Fitting a Minibinder to a FeoA Family Protein

A surface that mixes oily side chains, charged groups and an exposed strand edge asks a binder to cover the first while finding partners for the other two. Such is the site considered here, on a FeoA family protein from Sporomusaceae.

The target sequence is: MNKPLSQLVPGQAGKVSKITGNSAIQRRMVNMGLAVGTKVEVQKYAPLGDPIEIKLKGFNLSLRKAEAALIVADIAADTDNRRAG

The starting minibinder, 66 residues long, is: PDSVELLIYPDGTVKNRDGEVVLPDVDELLRYIRSLLRRYPRVHAYFYDEGEDEPTEYTYRRAEDQ

This is the structural model for those sequences.
């Protein structure tokens, strides 16, 4: 199942499957750590629901909700991570 | 200091606040940020895009379980 990061609740994790937006946005997302295949976990939302804090690659990163909506993650791929061994 | 600022330019150059190049290539950015987070609780990354006057700011933090 593929969902934008902005639709995940705290505690949900997935693997980035697609980055949408124009080429400048896509390049920026990759450079800041959100390349396709990256495992991400939503940690919390700020009190007003924006920004979102996510965990990736061993650190936390704050994203605006509008930017998180551009990052599509595969939740089923994360669930199937039991094969990583 | 509680934070470090990095400026990331469209050509892939990364500079510090003083204008010094700290990375000639953005490909090492995340490794560099990880090393900084061992010393500082936060890193502010400012990404400049071509044709834009203002950068987009992102904040990296250490995991809370340290």
């Amino acid at each position: 199942m593929n969902k934008p990061l902005s639709q995940l609740v705290p505690g949900q994790a997935g693997k980035v499957s697609k980055i949408t937006g124009n080429s400048a946005i896509q390049r920026r997302m990759v450079n800041m750590g959100l390349a396709v295949g990256t495992k991400v976990e939503v940690q919390k939302y700020a009190p007003l629901g924006d920004p979102i804090e996510i965990k990736l690659k061993g650190f936390n990163l704050s994203l605006r909700k509008a930017e998180a909506a551009l990052i599509v993650a595969d939740i089923a791929a994360d669930t199937d991570n039991r094969r990583a061994g | 200091p509680d934070s470090v600022e990095l400026l990331i330019y469209p050509d892939g150059t990364v500079k510090n606040r003083d204008g010094e190049v700290v990375l000639p290539d953005v490909d090492e950015l995340l490794r560099y940020i990880r090393s900084l987070l061992r010393r500082y609780p936060r890193v502010h990354a400012y990404f400049y895009d071509e044709g834009e006057d203002e950068p987009t700011e992102y904040t990296y933090r250490r995991a809370e379980d340290q």

All structures and binding outcomes here come from evaluating computer-modelled interfaces, not from measurement.

At the start, the binder's fourth strand pairs with the target's strand edge, binder T59 and R61 forming backbone hydrogen bonds with target S62 and N60. Aromatic side chains and the binder's first helix cover target M32 and F59. Each mutant is built from, and compared with, the best design so far, called the parent.

The first mutant, R62->K, alters a binder loop residue that only grazes target N60. The predicted binding verdict is neutral, and the parent stays. Lysine keeps both the charge and the marginal contact, so the target probably sees little difference.

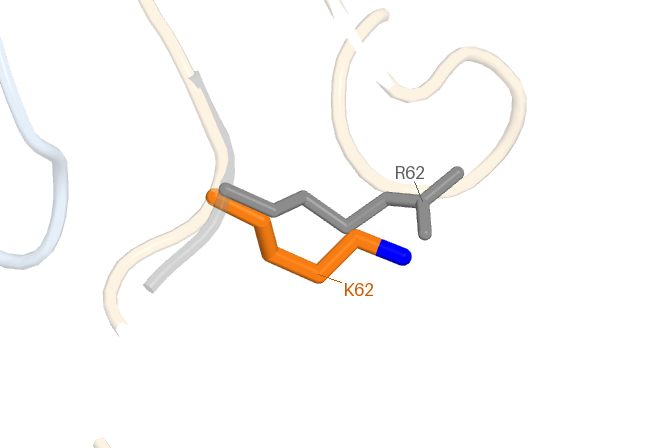
R62->K, with no target residue near enough to draw; close-ups show old side chains in gray, new ones in orange and target residues in blue. These views use one predicted model apiece and draw its polar contacts as dashes; the text goes by what most predictions agree on, which may be fewer bonds.

L30->P changes a leucine in the first helix that rests against target M32, G33 and K57. The mutant is predicted to be by far the stronger binder, and it becomes the parent. Proline touches target G33 and F59, while binder R34 gains contact with F59 and binder A63 with target K55. Proline often disrupts helices, but near a helix's start its compact ring may be tolerated and let the surfaces settle together.

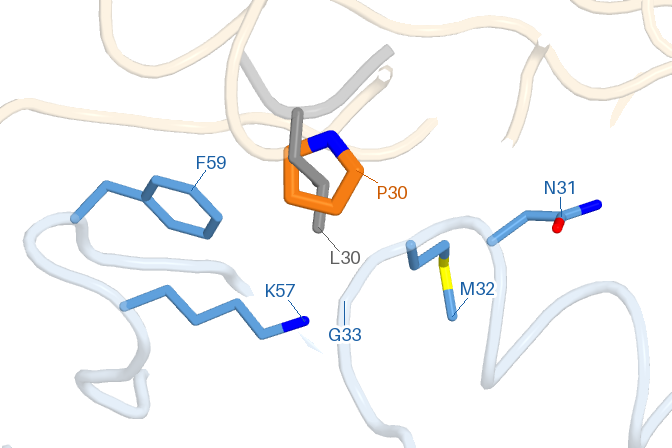
L30->P beside target N31, M32, G33, K57 and F59.

F47->V shrinks a third-strand residue lying against target R28 and M32. The mutant is predicted to bind about as well, and is not kept. Valine reaches both partners, suggesting that a smaller nonpolar group suffices here.

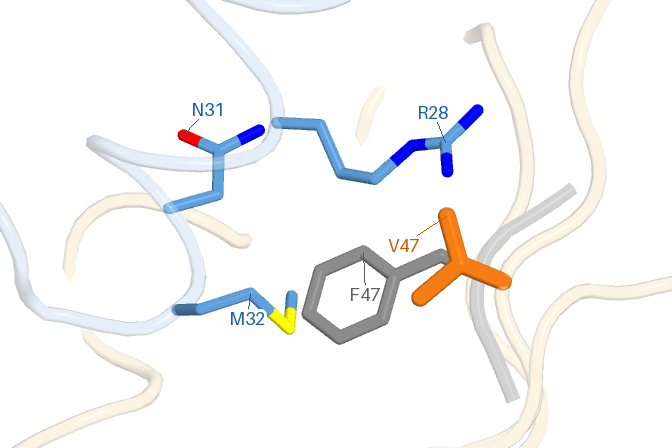
F47->V with target R28, N31 and M32.

R34->M replaces a helix arginine that hydrogen-bonds to the backbone of target K57 and leans on F59. The computed verdict is unfavorable. Methionine touches both residues but cannot donate the hydrogen bond, which probably accounts for the loss.

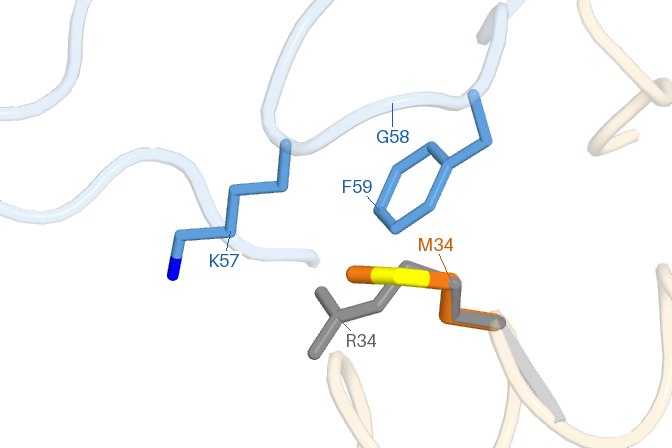
R34->M with target K57, G58 and F59.

Y58->R replaces a fourth-strand tyrosine that hydrogen-bonds to target R28 and E67 and also contacts M32 and L63. Against the parent, the mutant is modelled as the weaker binder. Arginine forms a salt bridge with target E67 and touches M32 and L61, but loses R28 and L63. The charge pair apparently cannot replace a ring that combines burial with hydrogen bonding.

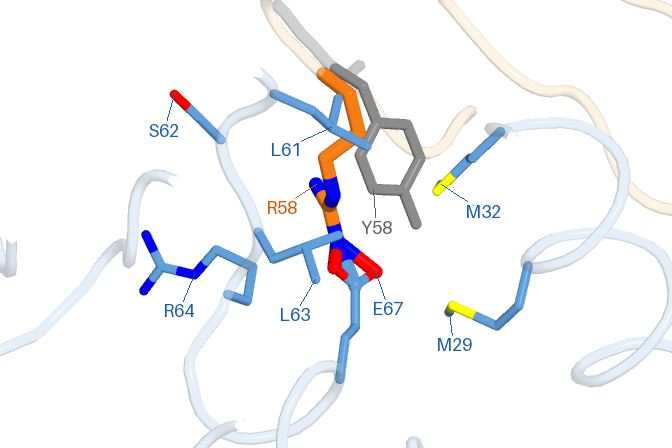
Y58->R among target M29, M32, L61, L63 and E67.

D49->E lengthens a loop residue that lies against target R28 and forms a salt bridge with it. The mutant is expected to bind about as well, so the parent stands. Glutamate preserves the salt bridge, suggesting that either acid can serve.

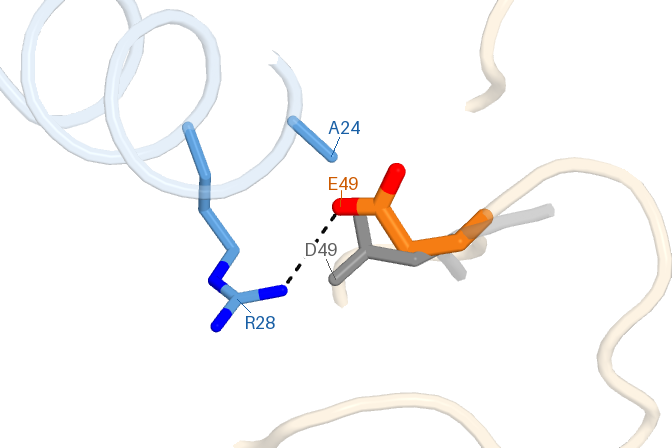
D49->E near target A24 and R28.

L29->I/L37->V/Y60->F alters both helix and strand. In the helix, L29 brushes target N31 and L37 rests on F59; in the fourth strand, Y60 contacts target F59 and L61 and hydrogen-bonds to the M32 backbone. The predicted verdict is neutral, and nothing is carried forward. Isoleucine meets target N31 more fully, valine nearly loses F59, and phenylalanine trades the hydrogen bond for nonpolar contact with M32. Gains and losses may cancel.

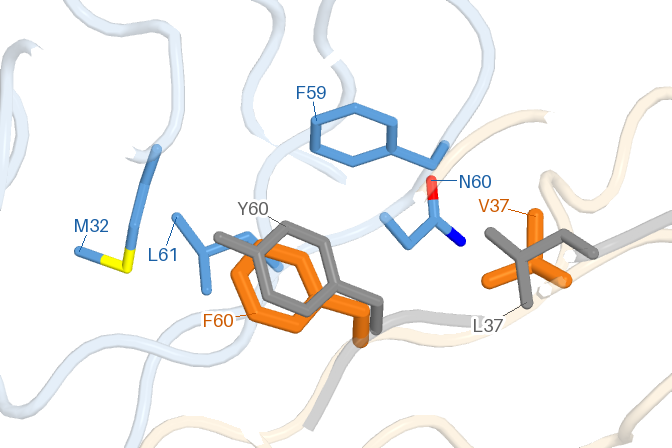
Y60->F and L37->V with target M32, F59, N60 and L61.

R61->N changes the fourth-strand residue whose backbone pairs with target N60. This mutant is predicted to be much the weaker binder. The backbone bond survives, although binder T56 loses a hydrogen bond to target R28 and binder A63 leaves target K55. These shifts do not clearly explain so large a drop; removing a positive charge near target E53 may contribute.

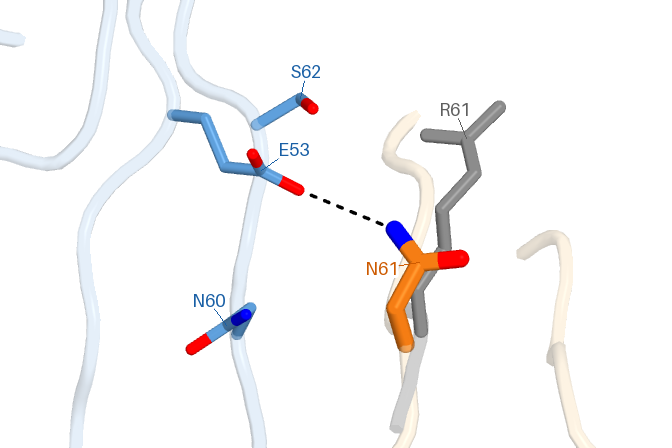
R61->N with target E53, N60 and S62.

V26->I/Y60->D/E64->Q changes a loop valine touching target N31, the tyrosine beside target M32, F59 and L61, and a loop glutamate skimming target N60. The mutant is predicted to bind far worse. No reliable bound arrangement emerges, so new contacts cannot be assigned. A carboxylate in the oily patch is a plausible cause, but that change is not tested alone.

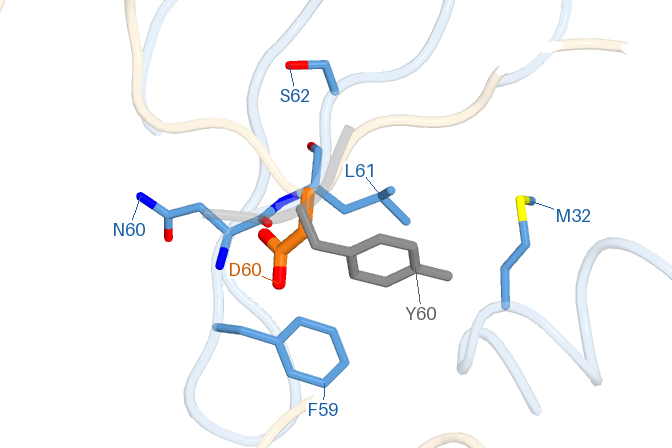
Y60->D laid onto the parent's pose, with target M32, F59 and L61.

L37->K puts a charge where the helix leucine meets target F59. The modelled verdict is unfavorable. Lysine instead touches target G58 and hydrogen-bonds to its backbone, and binder P30 also loses target F59. The new bond seems poor compensation for uncovering the aromatic ring.

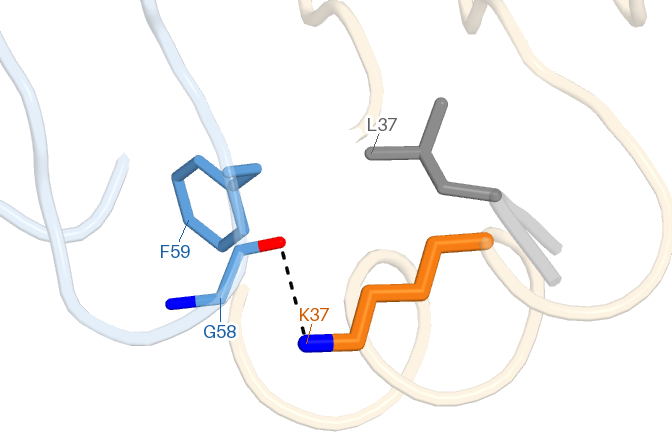
L37->K beside target G58 and F59.

D49->E/T56->S/Y60->F changes two partners of target R28, the salt-bridging aspartate and a hydrogen-bonding fourth-strand threonine, along with the tyrosine bonded to the target M32 backbone. The mutant is predicted to be the stronger binder and becomes the parent, retaining P30. Glutamate keeps the salt bridge, serine touches R28 without the hydrogen bond, and phenylalanine nestles against target M32, F59 and L61. Binder R61 also gains a salt bridge with target E53. No single change can take the credit: D49->E is neutral alone, Y60->F appears in a neutral combination, and T56->S is never isolated.

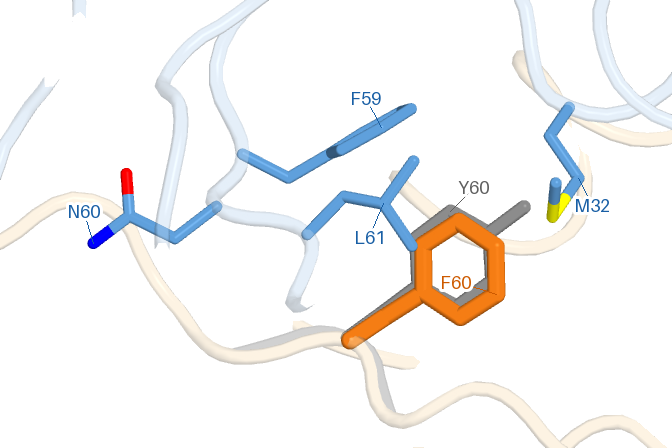
Y60->F with target M32, F59, N60 and L61.

L29->Y/R34->Y/S56->H introduces three rings. In the parent, L29 grazes target N31, R34 bonds to the target K57 backbone, and S56 touches target R28. The mutant is computed to bind far worse. Y29 reaches target M32, Y34 lies on target G58 and F59, and H56 stays against target R28. The K57 hydrogen bond disappears, as with R34->M, and added bulk may compound that loss, though the effects cannot be separated.

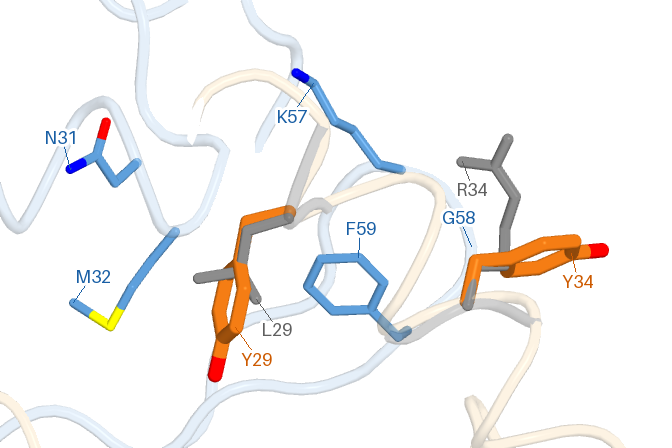
R34->Y and L29->Y with target N31, M32, K57, G58 and F59.

A63->P alters a loop alanine in contact with target K55 and F59. The predicted verdict is neutral, and alanine stays. Proline keeps both contacts and adds target G58, a reminder that touching more residues need not improve a design.

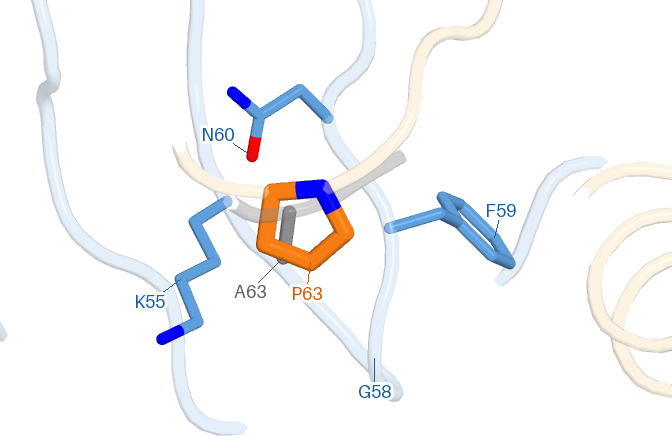
A63->P with target K55, G58, F59 and N60.

V26->Y enlarges the loop residue that sits against target N31. The mutant is expected to be the weaker binder. Tyrosine still touches only N31, so the contacts leave the result unexplained; the ring may simply be hard to accommodate.

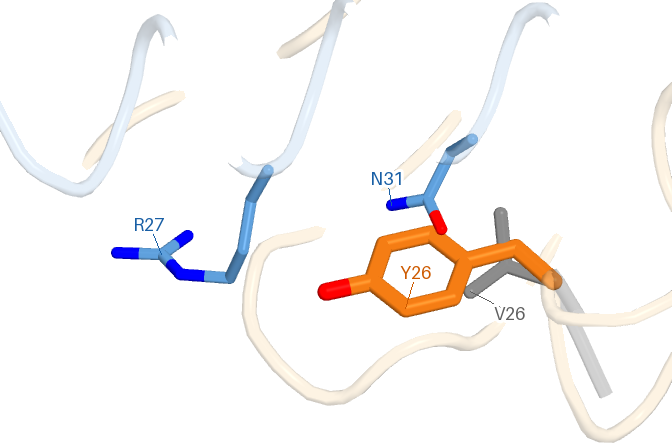
V26->Y near target R27 and N31.

Y58->R/F60->E/R61->Q rewrites the fourth strand. The two aromatic residues together cover target M29, M32, F59, L61 and L63, with Y58 also bonding to target R28 and E67, while R61 engages target E53, N60 and S62. The mutant is predicted to bind far worse, and cannot be placed on the target with confidence. Losing the nonpolar cover and a salt bridge together probably dismantles the center of the interface.

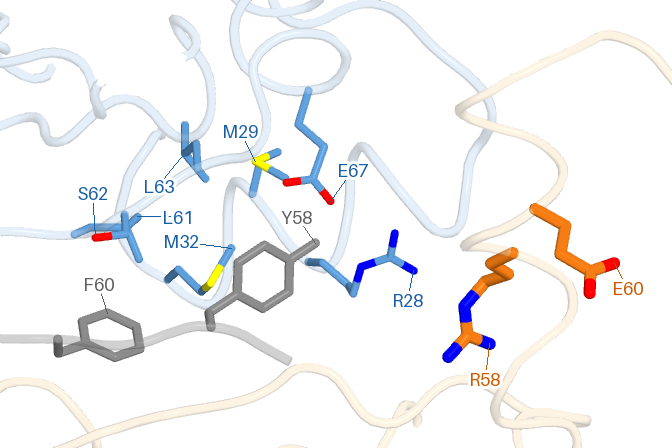
Y58->R and F60->E laid onto the parent's pose, with target R28, M32, L61, L63 and E67.

L37->F/F47->W/D65->E enlarges the leucine on target F59, the phenylalanine on target R28 and M32, and a loop aspartate salt-bridged to target K55. The computed verdict is unfavorable. The larger rings find no new partners, glutamate makes no lasting contact, and binder A63 also loses target K55. Either crowding or the release of K55 could be responsible.

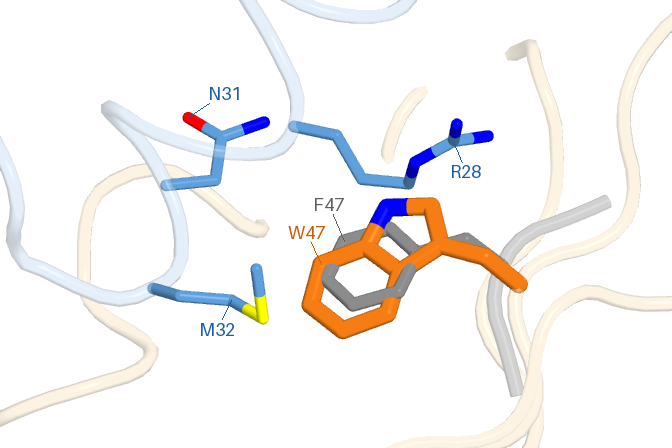
F47->W with target R28, N31 and M32.

The best design overall carries L30->P/D49->E/T56->S/Y60->F. Its interface is modelled with confidence, and it is predicted to bind far better than the starting design.

Its sequence is: PDSVELLIYPDGTVKNRDGEVVLPDVDELPRYIRSLLRRYPRVHAYFYEEGEDEPSEYTFRRAEDQ

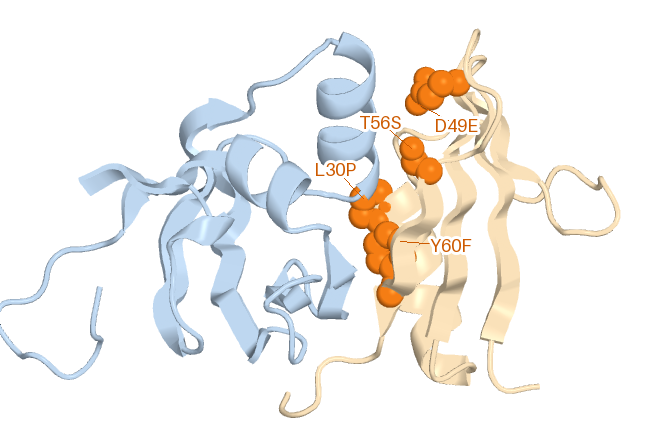
The final complex, with the target pale blue, the binder pale orange and side chains that differ from the start as orange spheres.

Against this target, the predictions favor a paired strand that carries aromatic side chains, binder Y58 and F60, onto the patch around target M32, F59 and L61, with arginine at binder position 61 near target E53. In the binder's helix, they favor proline at 30, arginine at 34 to bond with the target backbone, and a modest nonpolar residue at 37. Around the rim, the favored design offers target R28 an acid of either length at 49 and a small side chain at 56, and offers target K55 an aspartate at 65.

Binder positions 47, 62 and 63 tolerate some variation. The predictions disfavor lysine at 37, arginine at 58, tyrosine at 26 and the tested replacements for R34 and R61. On the less direct evidence of combined changes, they also disfavor an acid at 60 and extra aromatic bulk around the edge of the site.